Client: The target is Mini-ribonuclease 3 from Abyssicoccus albus, or possibly one domain of it. Its sequence: MNEYNILTLAFMGDSVYDLYVRHHVIKSLKAKPNALQREATIYVSAKSQSKTAQYLIDSNFLNEDELDIFKRGKNAKIHSKAKNASVMDYRMSTGFEAVLGSLYMSHQIERLEQIVIHSIEYVEQEVK

The starting 88-residue minibinder: QRELTKDEIITILYFGRKAEKELYEENAEKFENMSEEEKIEKIAYLAAEIMFYFFYGGGPGEGGTIEEFERLYNESLRVLREQARANQ

In silico complex, binder last:
């Protein structure tokens, strides 16, 4: 009753981040309507989210509970010893989205928005 | 064909979104020009590959069997086709 499966949280976090990114792209008038998804991909791709998550961790922006949720998402349903570099971006992305989904489902909207805004700002600086 | 649990369906939908974003990032114009059925097939295949690496630790024949991969692909295809039909 009180905890969702971590991939369910990541599933929610995927949509949450898409929403905020789409709002940002539209509000900043960065693209024509038919190019909005292409512009959004700069933020929502697994590669972008992987770099963003690493930045948030390295800058100590995530608290202990959020780091725990991130690690659970990153390592969801993994019973294999092999950690392949080609899949690491998907693991980091899943961890990132699990954090956002957890904050959304627990109604921590102010904190969620802090993380999202900081994430978007980071991506803006890196795209230059 | 077996009934998928809610968690299995959510997992497929989640990795389907990851696959779609990857295909779009690789070549947005090519992806946008695909038919709806071709998009679903490409998304289902890539989602199955991602899930296979995620859960089995390697590709078909390395981390799990080819039969297990084919089952994941067919289950992903079914879920994504059902989703597409529900959106009409």
């Amino acid at each position: 009753m009180n905890e969702y499966n971590i991939l369910t949280l990541a599933f929610m976090g995927d949509s949450v981040y898409d929403l905020y990114v789409r709002h940002h792209v539209i509000k900043s008038l960065k693209a024509k309507p038919n190019a909005l998804q292409r512009e959004a991909t700069i933020y929502v791709s697994a590669k972008s989210q992987s770099k963003t998550a690493q930045y948030l961790i390295d800058s100590n922006f995530l608290n202990e509970d959020e780091l725990d949720i991130f690690k659970r998402g990153k390592n969801a349903k993994i019973h294999s010893k092999a950690k392949n570099a080609s899949v690491m971006d998907y693991r980091m992305s899943t961890g990132f989205e699990a954090v956002l989904g957890s904050l959304y489902m627990s109604h921590q909207i102010e904190r969620l928005e802090q993380i999202v805004i900081h994430s978007i700002e980071y991506v803006e600086q890196e795209v230059k | 064909q077996r009934e998928l649990t809610k968690d299995e369906i959510i997992t497929i939908l989640y990795f389907g979104r990851k696959a779609e974003k990857e295909l779009y990032e690789e070549n947005a114009e090519k992806f946008e020009n695909m038919s709806e059925e071709e998009k679903i097939e490409k998304i289902a295949y890539l989602a199955a590959e991602i899930m296979f690496y995620f859960f089995y630790g390697g590709g078909p024949g390395e981390g799990g069997t080819i039969e297990e991969f084919e089952r994941l692909y067919n289950e992903s295809l079914r879920v994504l086709r059902e989703q597409a039909r529900a959106n009409q």

Where does it sit?

Consultant: Binder helices 1 and 3 cover a mostly helical site, including the target's nonpolar L7 and F11, acidic D14, D18 and E97, aromatic Y90, and a loop bearing K77. Every structure and outcome here is computed, not measured.

Client: In what direction, if any, would M34→L in the binder move binding?

Consultant: Neither way; predicted binding stays about level. Both side chains sit in a loop without steady target contact. We keep the starting design.

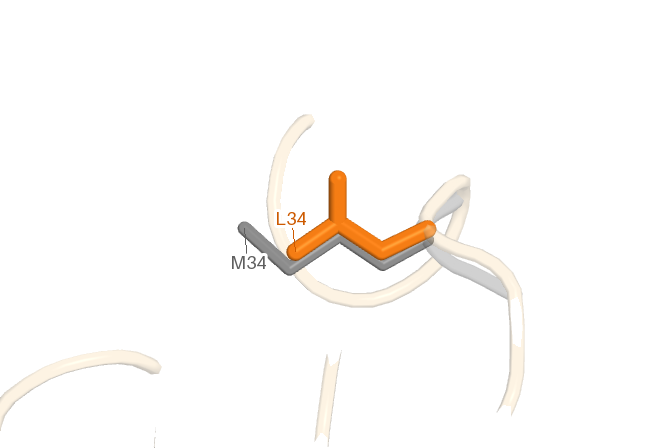
M34→L, with no target residue close enough to draw; close-ups show old side chains in gray, new ones in orange and target residues in blue. These views use one predicted model apiece and draw its polar contacts as dashes; a bond that most other predictions lack is treated as absent in the text.

Client: Are D7→L, E20→N and E25→L together likely to make it stickier?

Consultant: No, predicted binding is about unchanged, so we drop them. On helix 1, L7 settles against target N5, position 20 still makes no steady contact, and L25 rests on target T41 as glutamate does.

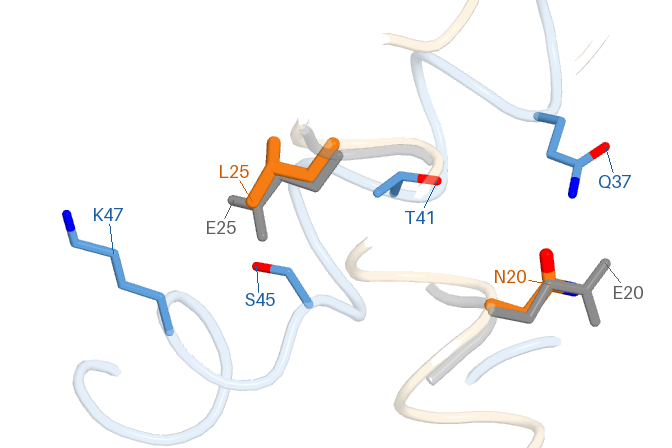
E25→L and E20→N, with target Q37, T41, S45 and K47.

Client: How does binding shift with T11→D, N27→D and F52→S?

Consultant: Upward, in the prediction, making this the best design so far. On helix 1, position 11 trades packing against target L7 for a salt bridge with target K77. The other two lack steady target contact. The charge pair is a plausible cause, though this mutant cannot separate the three.

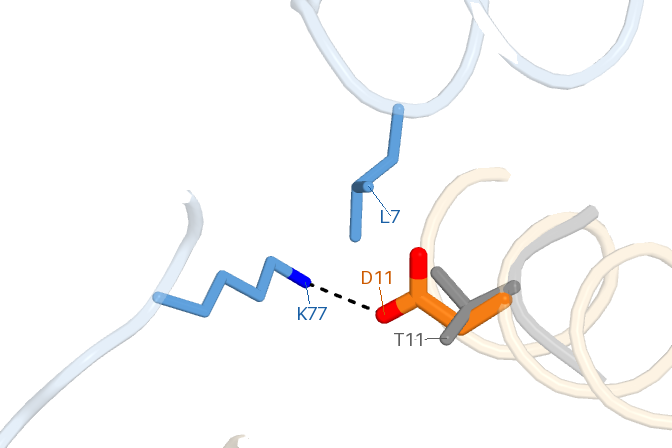
T11→D, with target L7 and K77.

Client: Should D11→S be avoided?

Consultant: Yes, predicted binding drops sharply. Neutral serine loses the bridge to target K77 and only grazes target L7. This single change suggests the aspartate matters, so it stays.

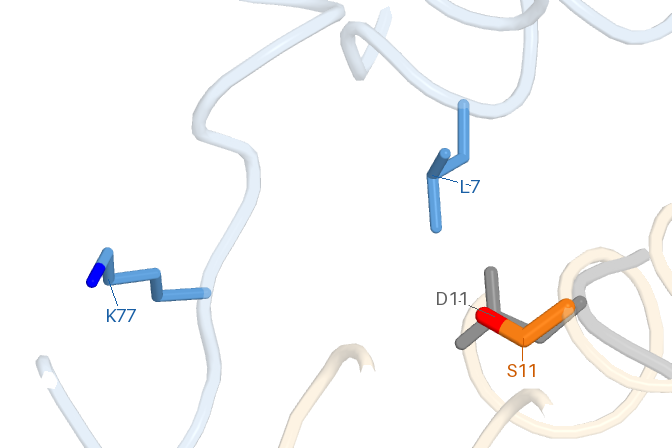
D11→S, with target L7 and K77.

Client: If we make D7→E and R71→Q, do we lose affinity?

Consultant: No, we are predicted to gain it, and both join the best design so far. Position 7 only brushes target N5 either way, and position 71, on helix 4, has no steady target contact. The contacts don't explain the gain.

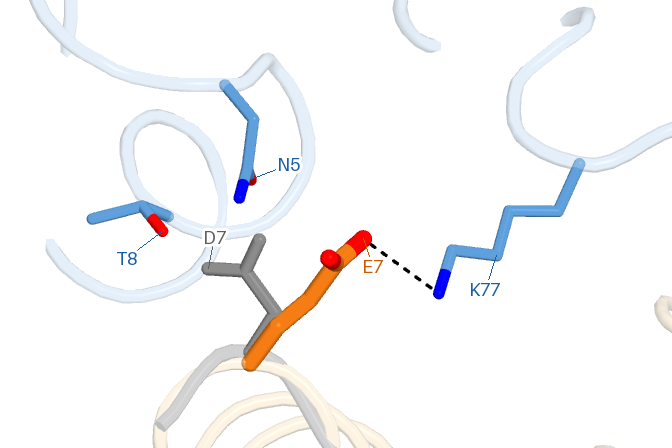
D7→E, with target N5, T8 and K77.

Client: Tell me whether K18→R affects binding.

Consultant: It seems to: modelled binding weakens greatly. This helix 1 lysine bridges to target E97 and hydrogen-bonds to target S93, T94 and the Y90 backbone. Arginine keeps E97 and S93 but swaps the other bonds for target Q49 and the V44 backbone. Its broader tip probably fits this polar network less well.

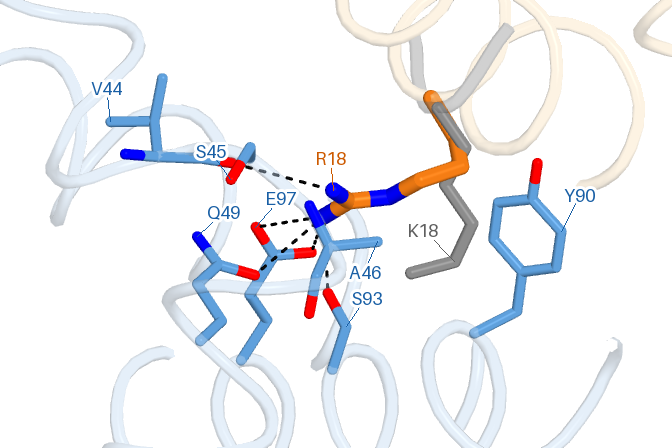
K18→R, with target V44, Q49, Y90, S93 and E97.

Client: Which way would E25→Q move binding?

Consultant: Downward, by prediction. Glutamine still lies against target T41 but loses the hydrogen bond glutamate now makes to target S45, perhaps because an amide is a weaker acceptor. The earlier leucine had no such bond to lose.

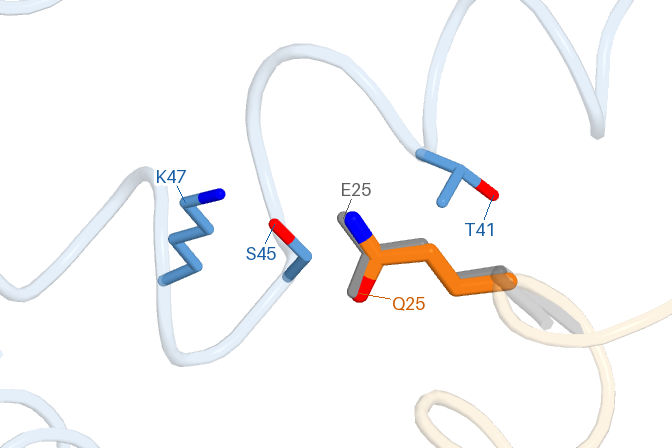
E25→Q, with target T41, S45 and K47.

Client: Are E7→D, D11→Q and E25→Y likely to make it stickier?

Consultant: No, it is predicted to be far less sticky. Binder D7 touches target N5, Q11 reduces the salt bridge with target K77 to a hydrogen bond, and Y25 keeps target T41 but loses S45. Either loss could contribute.

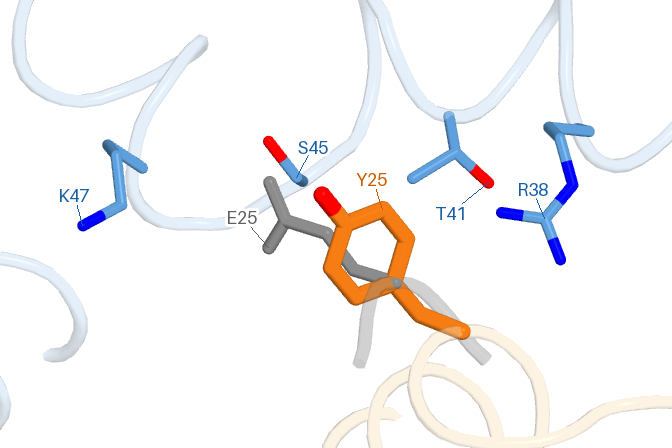
E25→Y, with target R38, T41, S45 and K47.

Client: How does binding shift, if at all, with F55→L?

Consultant: Steeply downward in the model, which finds no reliable bound arrangement. The helix 3 phenylalanine lies against target K77. A flat ring can support lysine's long side chain, which smaller, branched leucine may do poorly.

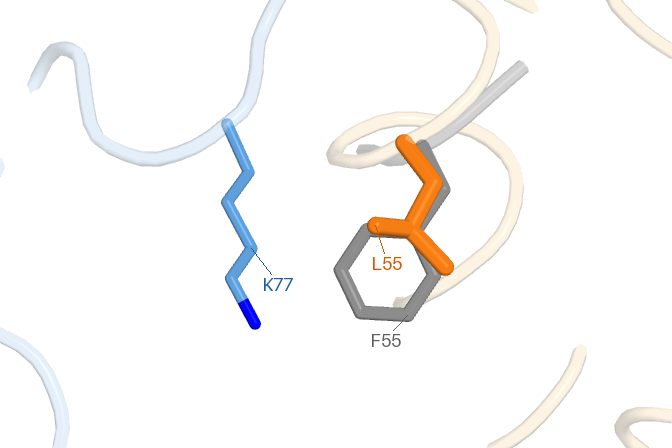
F55→L, with target K77.

Client: Should L13→F, K21→R and Y53→E be avoided?

Consultant: As a set, yes; predicted binding drops. On helix 1, F13 largely loses leucine's contact with target F11, while R21 bridges target D14 and D18 instead of D14 and E97, losing a bond to the target's V44 backbone. On helix 3, E53 keeps target V87 and adds a hydrogen bond to target S86. No single cause is isolated.

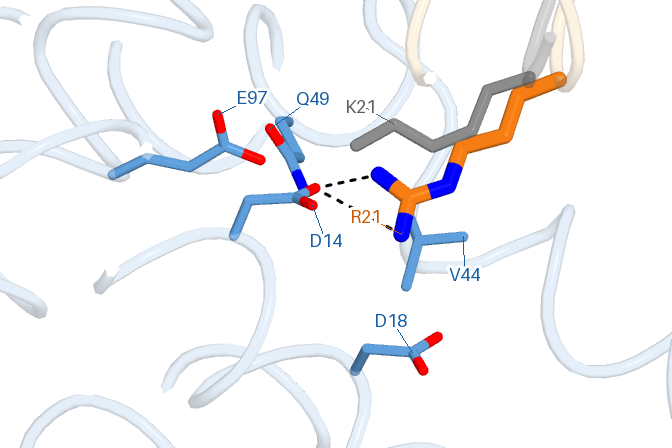
K21→R, with target D14, D18, V44 and E97.

Client: If we make E7→T and R17→W, do we lose affinity?

Consultant: Yes, predicted affinity falls heavily, with no dependable placement on the target. Binder E7 only skims target N5, but R17, on helix 1, bridges target D14 and D18. Putting bulky, uncharged tryptophan against those acids is the likelier, though unproven, cause.

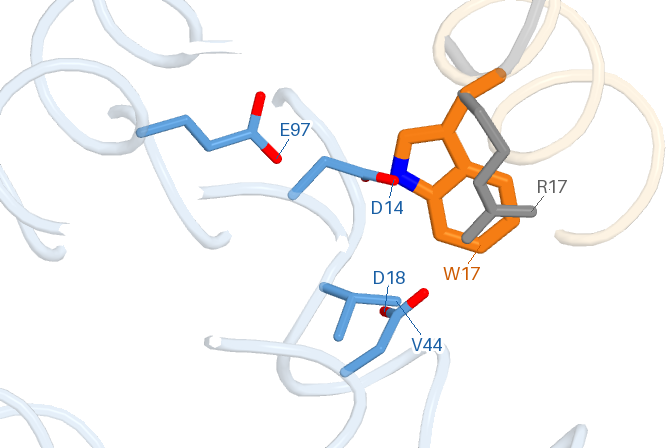
R17→W laid onto the earlier design's pose, with target D14, D18, V44 and E97.

Client: Tell me whether I50→M affects binding.

Consultant: It appears to: computed binding weakens greatly. Both side chains reach from helix 3 to target Y90, but with methionine, binder Y14, K18 and K21 lose contacts to target E97, T94 and V44, respectively. The stiffer, branched isoleucine may hold the interface in better register.

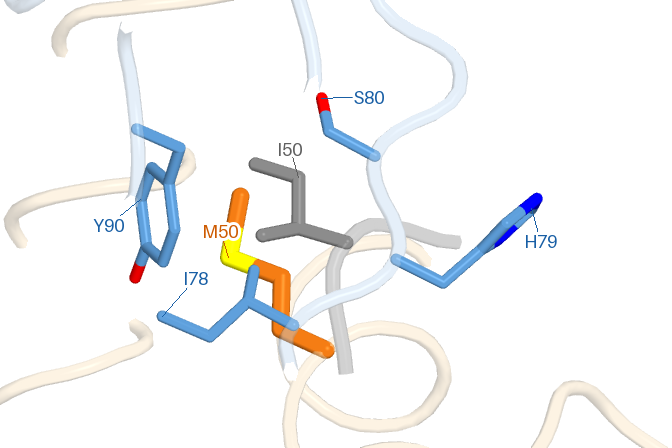
I50→M, with target I78, H79, S80 and Y90.

Client: In what direction would R17→F, Y24→R and F55→L move binding?

Consultant: Far downward, with no convincing complex predicted. They remove the arginine pairing with target D14 and D18, the helix 1 tyrosine against target Q37 and R38, and the ring on target K77. F55→L does comparable damage alone, so the others cannot be judged.

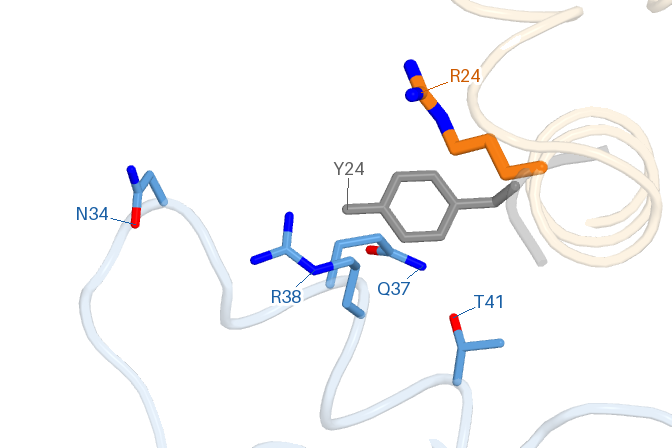
Y24→R, with target N34, Q37, R38 and T41.

Client: Is D11→V likely to make it stickier?

Consultant: No, much less sticky in the prediction. Valine regains packing on target L7 but forfeits the bridge to target K77. Alongside serine and glutamine, it suggests that charge counts for more here than nonpolar contact.

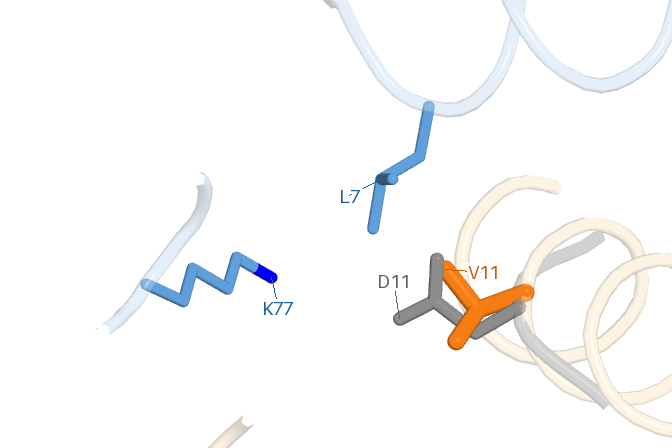
D11→V, with target L7 and K77.

Client: How does binding shift with E32→D, I50→K and F55→Y?

Consultant: Sharply downward in the model, leaving the binder's position uncertain. They shorten a helix 2 acid that bridges target R38, put charge where isoleucine meets target Y90, and add a hydroxyl to the ring on target K77. Any could be responsible.

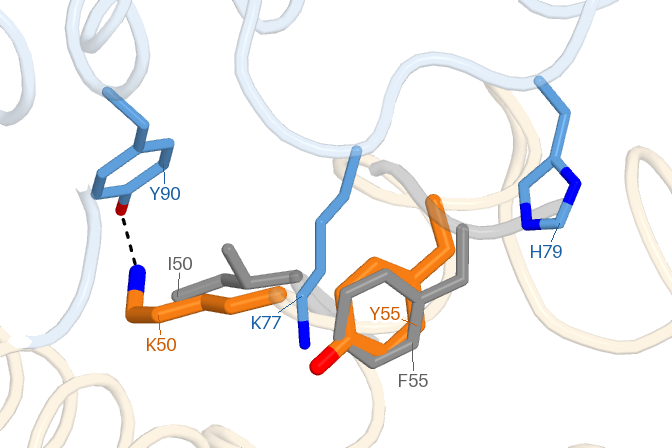
F55→Y and I50→K, with target K77, H79 and Y90.

Client: Should E22→N be avoided?

Consultant: No, it boosts predicted binding and gives the best design so far. On helix 1, glutamate now scarcely reaches target Y90, whereas asparagine hydrogen-bonds to it. Binder F54 also gains packing on target I78 and V87, so the shorter, neutral side chain may allow closer seating.

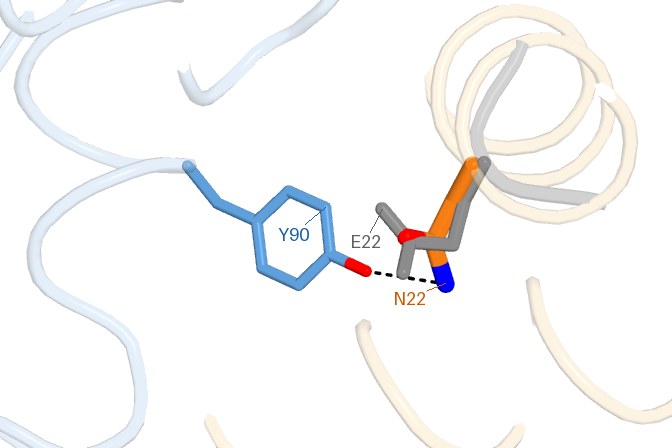
E22→N, with target Y90.

Client: If we make L13→Y, K21→R and F54→L, do we lose affinity?

Consultant: Yes, predicted affinity falls a long way. Binder Y13 and R21 keep their predecessors' partners, but L54, on helix 3, loses target I78 and Y90 while retaining V87 and R91. Leucine may underfill that space, though it isn't tested alone.

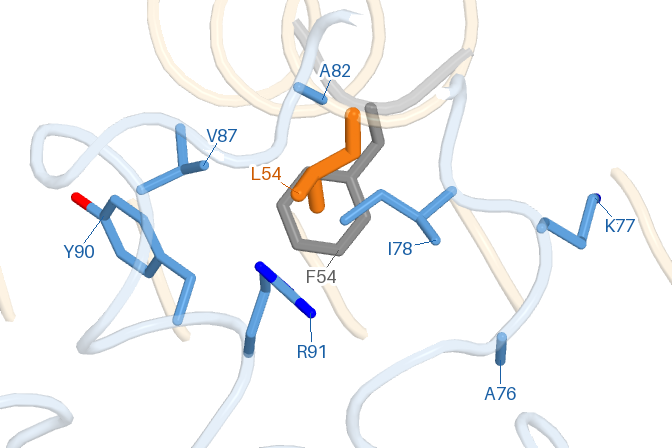
F54→L, with target I78, V87, Y90 and R91.

Client: Tell me whether N22→E and E75→D affect binding.

Consultant: They seem to: predicted binding weakens. Position 75, on helix 4, has no steady target contact. Binder E22 still hydrogen-bonds to target Y90, so that bond alone can't explain asparagine's advantage. Binder K18 loses the target's Y90 backbone and F54 loses target V87, which again hints at seating.

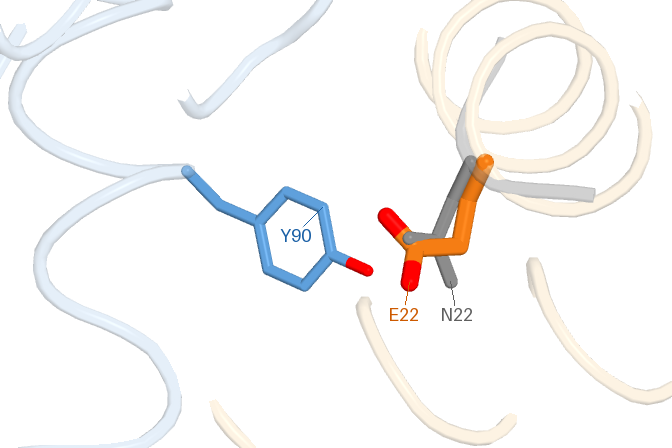
N22→E, with target Y90.

Client: Which design is best overall?

Consultant: The one carrying D7→E, T11→D, E22→N, N27→D, F52→S and R71→Q. It is predicted to bind far better than the start, with a confidently modelled interface in which binder E7 also bridges target K77.

Its sequence: QRELTKEEIIDILYFGRKAEKNLYEEDAEKFENMSEEEKIEKIAYLAAEIMSYFFYGGGPGEGGTIEEFEQLYNESLRVLREQARANQ

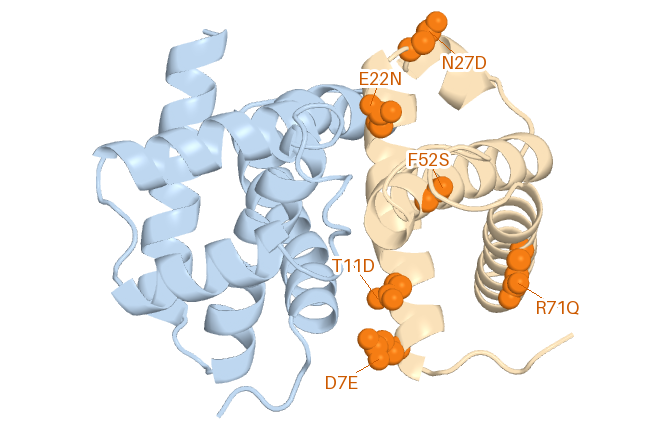
The final complex, with the target pale blue, the binder pale orange and side chains differing from the start as orange spheres.

Client: What does this target want from a binder?

Consultant: The predictions favor matched charges along helix 1: aspartate at 11 for target K77, and R17, K18 and K21 for the acidic patch of target D14, D18 and E97. They also favor binder N22 beside target Y90 and E25 beside target S45. Binder I10, L13 and Y14 cover target F11 in the model, though none is varied alone.

On helix 3, they favor branched I50 against target Y90, F55 against target K77 and, less certainly, F54 among target I78, V87, Y90 and R91.

They argue against neutralizing position 11 or 25 in this design, and probably against aromatics at 17. Even K18→R, I50→M and F55→L are each predicted to cost heavily, so shape appears to matter as well as chemical class.